Scientist: The target is a stage 0 sporulation protein A homolog from Eubacteriales: MRILIAEDDLANAKFLSKYLGKFGEVVVTKDGIEAVDAFVNALEYGEPFELCCLDIMMPKIDGYKALSSIRSAERKHGVSRMLRTKVIMTSALDEASFDSSVASDDYDDYICKPIDIMKFNEILKNLDII

The starting binder is this nanobody: QLQLVESGGGLVQAGGSMRLSCAASGSISTAVMGWHRQAPGKQRELVAAIIGIYTYYDDSVKGRFTISRDNTKNTVYLQMNSLKVEDTAVYYCARGKFGRGGRWAYWGQGTQVTVSS

This is the structural model for those sequences.
Amino acid sequence: MRILIAEDDLANAKFLSKYLGKFGEVVVTKDGIEAVDAFVNALEYGEPFELCCLDIMMPKIDGYKALSSIRSAERKHGVSRMLRTKVIMTSALDEASFDSSVASDDYDDYICKPIDIMKFNEILKNLDII
Amino acid sequence: QLQLVESGGGLVQAGGSMRLSCAASGSISTAVMGWHRQAPGKQRELVAAIIGIYTYYDDSVKGRFTISRDNTKNTVYLQMNSLKVEDTAVYYCARGKFGRGGRWAYWGQGTQVTVSS
């Protein structure tokens, strides 16, 4: 299983990388341009990610723009909604602000920072990652 | 192997405009493409990038430079307006290939842009 982490905070990136590294190969990126680049190259080489943890607040382009670009790339490669990468958005702000954006968004779930391991495991189980 | 060839550089007066072109030997339609520049004695820096339908610009060029892509010609452009002396640099086209020896793995040879006062 290949896992993409897009996180500009070093401590959160290390935590996610160490934890998710038990389930597969982890690729870490620090801004939205890097995240999209890693994702589209993985698609092009036929080695797509199964999971992406995508920070909303990233330098250069934010997580929402990165997500939109990722989903566009999947559609251009003929990836069905059933086979698309599972995307968990991470946020430093509360769920109320996040939920008020109203989206039938391209993400599969979200979690607030600091990341609670028990809640994260529940999300991963619900998405059939673990 | 992907080849990138920049063109369109030269000498221009401050306040002038110039368009750079980057011709690719293969498809770039899904790639992250960027323009970088290296001024004398400085490190190479990302100036602009095109990511799907979104663009990124360094603060020093925002509002003056425009990146675009023509997928039918496999070409990336950098339109540079209101040029300043500090824009003097060698400009490089690059394609992203994250995961192997760096983020930007394919580079052109560069084209010189010189802005005179």

Where does it sit?

Colleague: On a mostly helical surface, where the target's hydrophobic I33, V36 and I61 lie among charged residues such as D37, E44, K60 and K65. All three binder CDR loops take part. Numbering is sequential along each chain, not an antibody scheme. The structures and binding changes are all computed predictions, with nothing measured at the bench.

Scientist: Take V32->H with Y54->H. In CDR1, V32 rests on target V36 and D37, and in CDR2, Y54 lies against target K65 and S68. Is binding diminished?

Colleague: Yes, predicted binding is greatly diminished, and the variant has no reliable pose. Histidine may be too polar for either spot, but the two effects can't be separated.

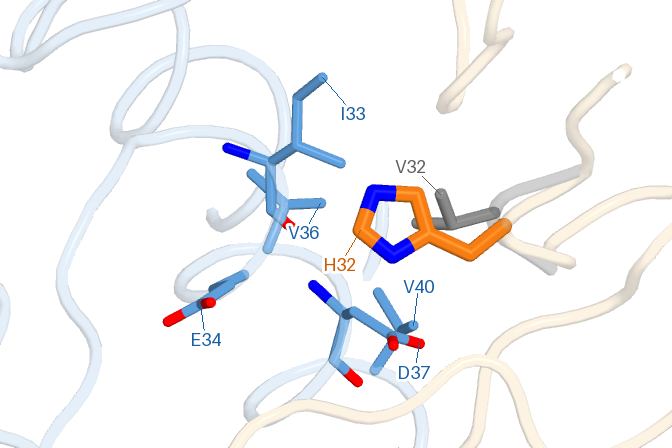
V32->H overlaid on the earlier pose near target V36 and D37, with the old side chain gray, the new one orange and target residues blue. Each close-up shows one of several predicted models, with close polar atoms joined by dashes; the text follows the consensus of the predictions, so the two can differ.

Scientist: Rank S29->T with A49->E against the working design, where S29 only grazes target K76 and A49 grazes target I33. Which binds more strongly?

Colleague: The working design, by a wide predicted margin. The variant's placement is uncertain, though a carboxylate beside the target's hydrophobic I33 is a plausible cost.

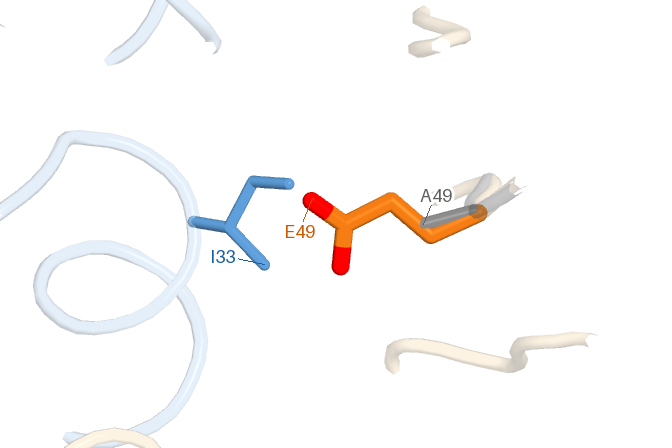
A49->E overlaid on the earlier pose beside target I33.

Scientist: Binder Y56, in CDR2, leans on target I33 and K60. Is binding preserved with Y56->D?

Colleague: No, it's predicted to fall sharply, leaving no dependable pose. An acid near a lysine looks attractive, but aspartate probably can't replace the ring's cover of I33 and the K60 hydrocarbon stem.

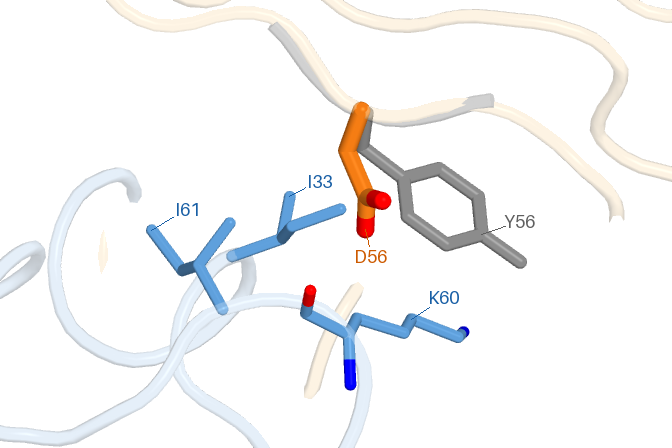
Y56->D overlaid on the earlier pose near target I33, K60 and I61.

Scientist: Y54->F with Y56->F keeps the rings that meet target K65 and S68, and I33 and K60, respectively. Is binding diminished?

Colleague: Yes, heavily, in a prediction that settles on no clear pose. Only the hydroxyls are removed, which suggests that at least one matters at this partly polar surface.

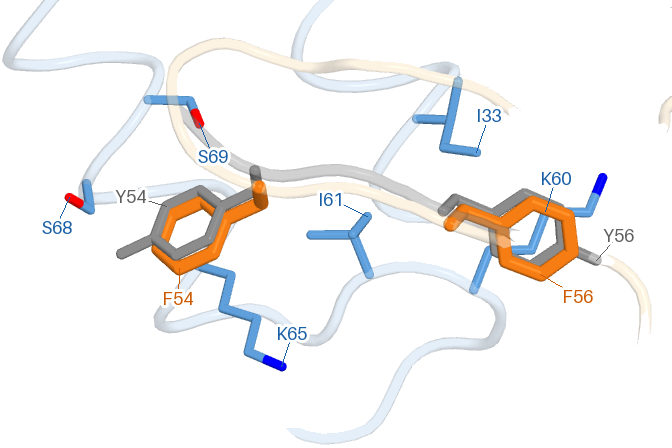
Y54->F and Y56->F with target I33, K60, K65 and S68.

Scientist: How does Y54->L with R103->N rank against the working design? Y54 contacts target K65 and S68, while R103, in CDR3, contacts target I33 and E34.

Colleague: The working design is expected to bind far more strongly. Without a trustworthy pose, I can only suggest that losing the ring, or the positive charge near target E34, is costly.

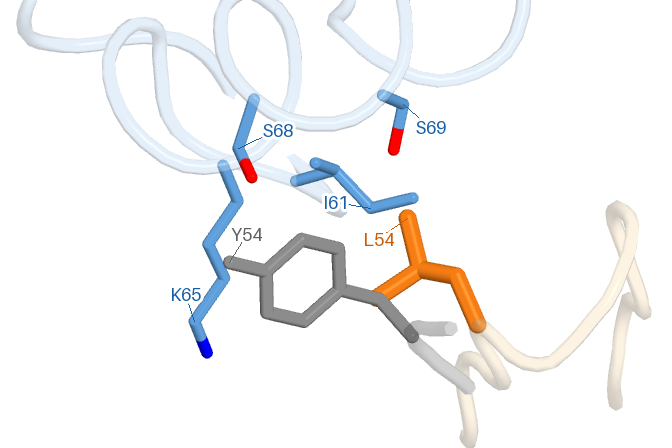
Y54->L with target I61, K65, S68 and S69.

Scientist: T30->Q changes a CDR1 residue touching target H77, and R103->Y replaces that same arginine over target I33 and E34. Is binding preserved with both?

Colleague: No, computed binding is much reduced, and the arrangement is unresolved. Both R103 replacements remove its charge, but each comes with another mutation that could be responsible.

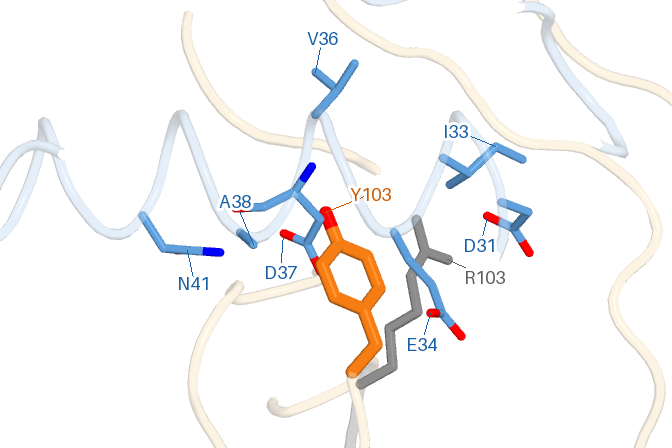
R103->Y overlaid on the earlier pose near target I33, E34 and D37.

Scientist: V32 sits on target V36 and D37, and the backbone of G96, in CDR3, hydrogen-bonds to target N41. Does V32->D with G96->I diminish binding?

Colleague: Yes, the predicted loss is large, with no credible pose. The aspartate could repel target D37, and isoleucine could crowd a loop that relies on glycine's flexibility.

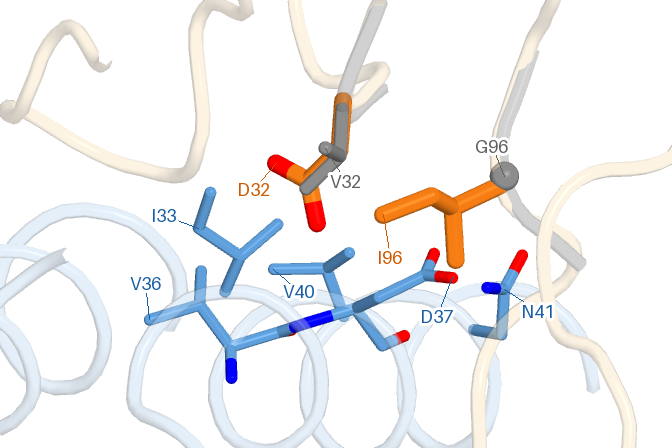
V32->D and G96->I overlaid on the earlier pose near target V36, D37 and N41.

Scientist: Rank S29->D with W104->Y against the working design. S29, in CDR1, just brushes target K76, and W104, in CDR3, has no consistent partner.

Colleague: The variant appears far stronger in the prediction and becomes the working design. D29 forms a salt bridge with target K76, Y104 settles against target Y45, and binder F98 gains target I33. Meanwhile, binder G96 and K97 lose their backbone hydrogen bonds to target N41 and D37, and K97 stops packing against Y45. Either the charge pair or the smaller ring's fit could explain the gain.

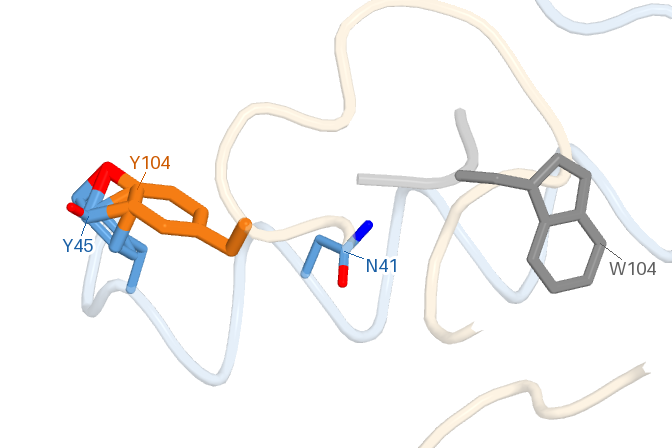
W104->Y near target N41 and Y45, with the old binder overlaid on the new pose.

Scientist: Y54 now hydrogen-bonds to target S68 besides touching it and K65, and Y56 still covers target I33 and K60. Is binding preserved with Y54->W and Y56->D?

Colleague: No, modelled binding drops steeply. W54 meets target I61 and K65 but gives up S68, D56 keeps the tyrosine's neighbors, and binder T30 loses target H77. The missing hydrogen bond and the smaller side chain at 56 may both contribute.

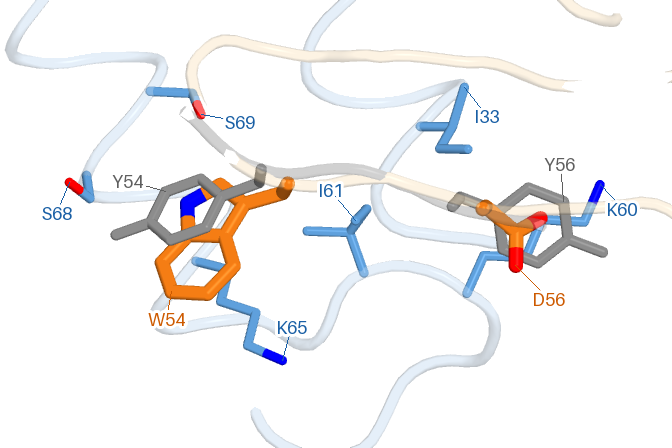
Y54->W and Y56->D with target I33, K60, I61, K65 and S68.

Scientist: Y56->R alone puts a positive charge in place of the ring on target I33 and K60. Is binding diminished?

Colleague: Yes, it's predicted to be far weaker, with no convincing pose. Repulsion from K60 is possible, but since aspartate also fares badly, losing tyrosine is the simpler explanation.

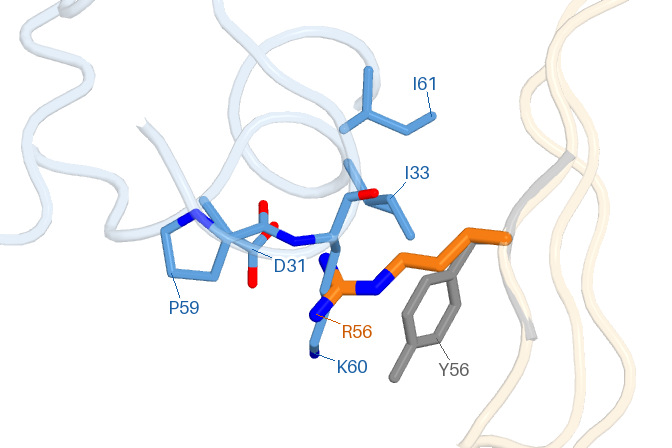
Y56->R overlaid on the earlier pose near target D31, I33 and K60.

Scientist: V32 contacts target V36 and D37, and Y104 contacts target Y45. Which binds more strongly, V32->R with Y104->L or the working design?

Colleague: The prediction strongly favors the working design and can't place the variant reliably. Arginine may be too bulky and polar for the valine's spot, and leucine gives up an aromatic pairing.

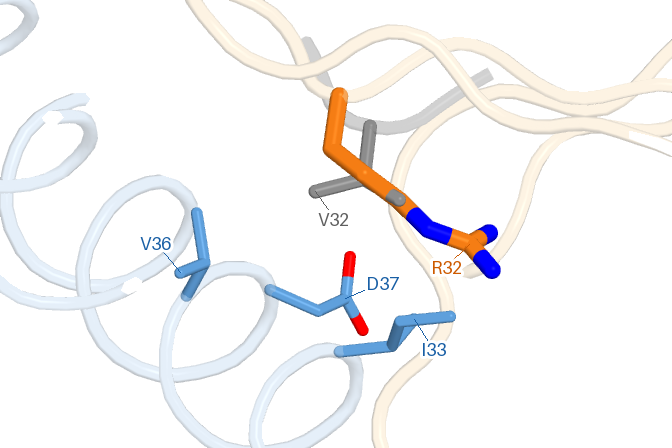
V32->R with target I33, V36 and D37.

Scientist: Y54->Q with Y56->G removes the rings lying on target K65, S68, I33 and K60. Is binding preserved?

Colleague: No, expected binding is far lower, and no clear pose emerges. Glutamine can still hydrogen-bond, but the pair probably sacrifices too much packing surface.

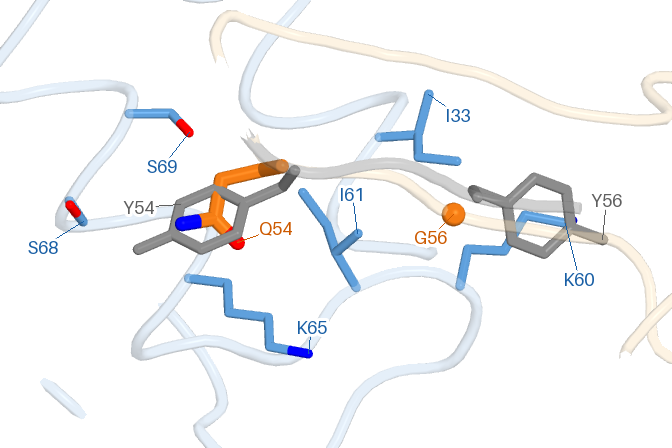
Y54->Q and Y56->G with target I33, K60, K65 and S68.

Scientist: D29 pairs with target K76, and Y104 rests on target Y45. Does D29->S with Y104->F diminish binding?

Colleague: No, predicted binding is about the same, and the working design keeps D29 and Y104. S29 loses the salt bridge, while F104 still meets Y45. So neither the bridge nor the hydroxyl seems essential here. This variant differs from the start only at 104, which suggests that replacing tryptophan drives the earlier gain.

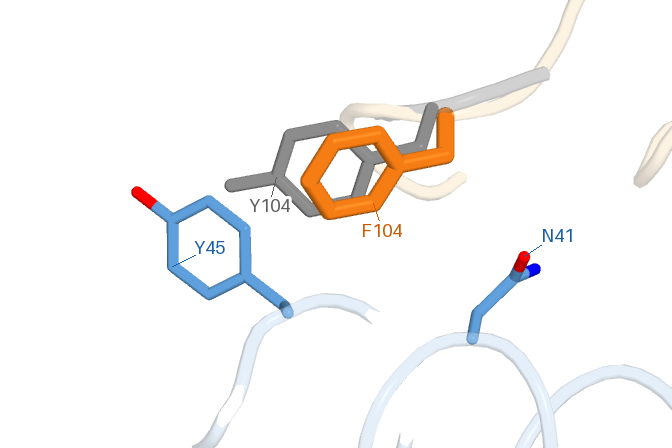
Y104->F with target N41 and Y45.

Scientist: Rank Y54->F with Y56->L against the working design, where Y54 touches target K65 and hydrogen-bonds to S68, and Y56 covers target I33 and K60.

Colleague: The working design is computed to bind much more strongly. The variant's pose is uncertain, but hydrophobicity alone apparently can't replace these tyrosines.

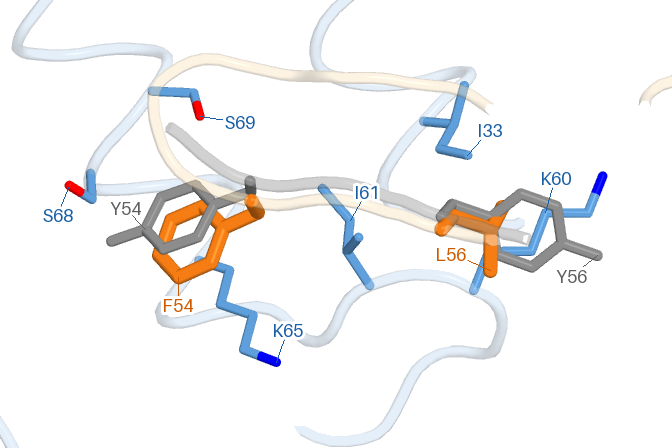
Y54->F and Y56->L with target I33, K60, K65 and S68.

Scientist: I51, in CDR2, currently nestles against target I33 and V36. Is binding preserved with I51->V?

Colleague: Preserved and improved, according to the prediction, so V51 joins the working design. It keeps both partners, reaches target I61 and makes a backbone hydrogen bond to target S69, although binder F98 loses its backbone bond to target D37. Being one carbon smaller may let the loop sit closer while staying hydrophobic.

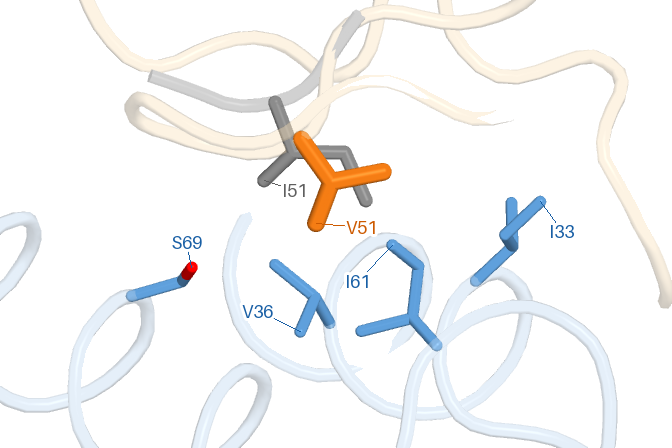
I51->V with target I33, V36, I61 and S69.

Scientist: T30 now hydrogen-bonds to target E44 and touches K76 and H77, while Y54 lies on target K65 and S68. Does T30->L with Y54->L diminish binding?

Colleague: Yes, by a large predicted margin. L30 contacts target A73, K76 and H77 but loses the E44 bond. L54 trades target S68 for I61, and binder V51 loses target I33. The leucines find packing, but it may not repay the lost polar contacts.

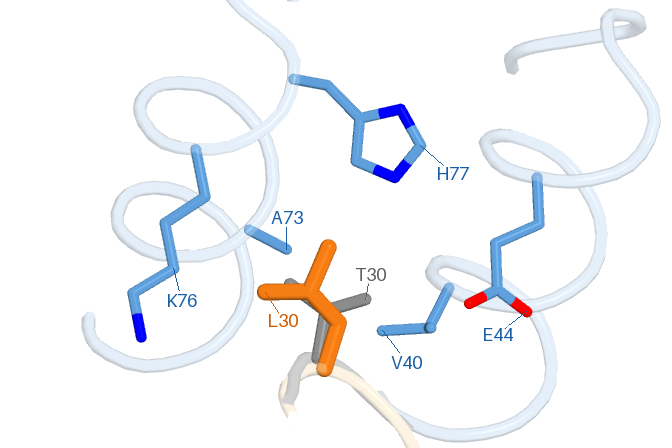
T30->L with target E44, A73, K76 and H77.

Scientist: Y56 covers target I33 and K60, and F98, in CDR3, lies over target I33 and D37. How does Y56->R with F98->H rank against the working design?

Colleague: The working design is predicted to be far stronger, and the variant lacks a reliable pose. Y56->R is already damaging alone, so this says little about histidine at 98.

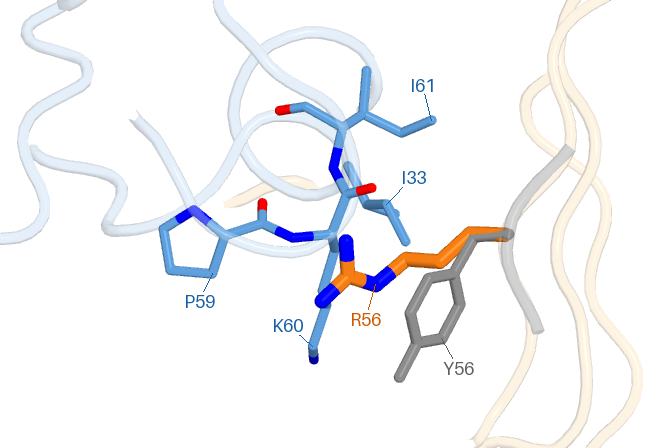
Y56->R overlaid on the earlier pose near target I33, K60 and I61.

Scientist: In CDR3, G99 only skims target E34 and D37, and A105 has no lasting target contact. Is binding preserved with G99->L and A105->G?

Colleague: Predicted binding is preserved and improved, and both mutations are carried forward. L99 lies against E34 and its backbone hydrogen-bonds to D37, while G105 lightly brushes target Y45. Binder G96 and F98 regain their backbone bonds to target N41 and D37, though Y54 leaves target S68. Leucine may add packing while glycine lets the loop adjust, but neither is tested alone.

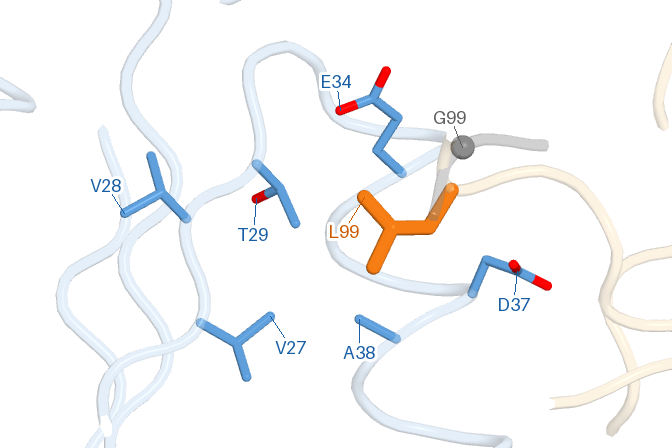
G99->L with target T29, E34, D37 and A38.

Scientist: Which design comes out best overall?

Colleague: The one carrying S29->D, I51->V, G99->L, W104->Y and A105->G. It has a confidently modelled interface and is predicted to bind far better than the start: QLQLVESGGGLVQAGGSMRLSCAASGSIDTAVMGWHRQAPGKQRELVAAIVGIYTYYDDSVKGRFTISRDNTKNTVYLQMNSLKVEDTAVYYCARGKFLRGGRYGYWGQGTQVTVSS

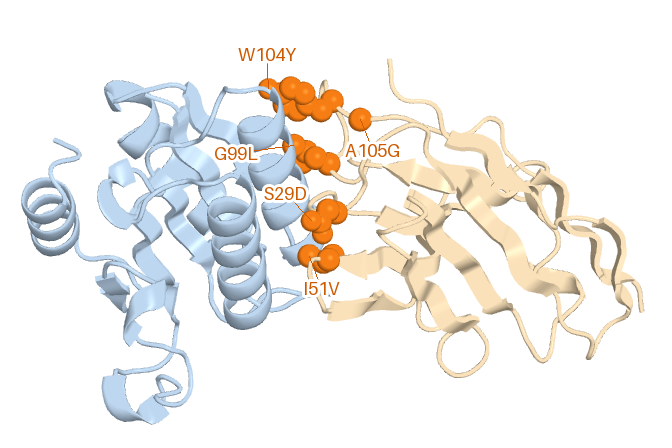
The final complex, with the target pale blue, the binder pale orange and side chains that differ from the start as orange spheres.

Scientist: So what does this target want from a binder?

Colleague: The predictions favor compact hydrophobic side chains around target I33, V36 and I61, supplied by binder V32 and V51. Beside them they favor tyrosines, Y56 on target I33 and K60, and Y54 on target K65. The case is firmer for Y56, since Y54 never changes alone.

In CDR3, they favor backbone hydrogen bonds from G96 to target N41 and from F98 and L99 to target D37, with the latter two side chains adding packing. Binder R95 and R103 form salt bridges with target E44 and E47, although R103 also sits near the like charge of target R2. Position 104 suits a single aromatic ring against target Y45, which also hydrogen-bonds to binder Y106. In CDR1, T30 fits against target A73, K76 and H77, while the D29 salt bridge looks optional.

The predictions argue against either charge at 56 and against replacing both tyrosines, even with phenylalanine. With less certainty, because those mutations come in pairs, they also disfavor polar or charged residues at 32, an acid at 49, bulk at 30 or 96, and giving up R103.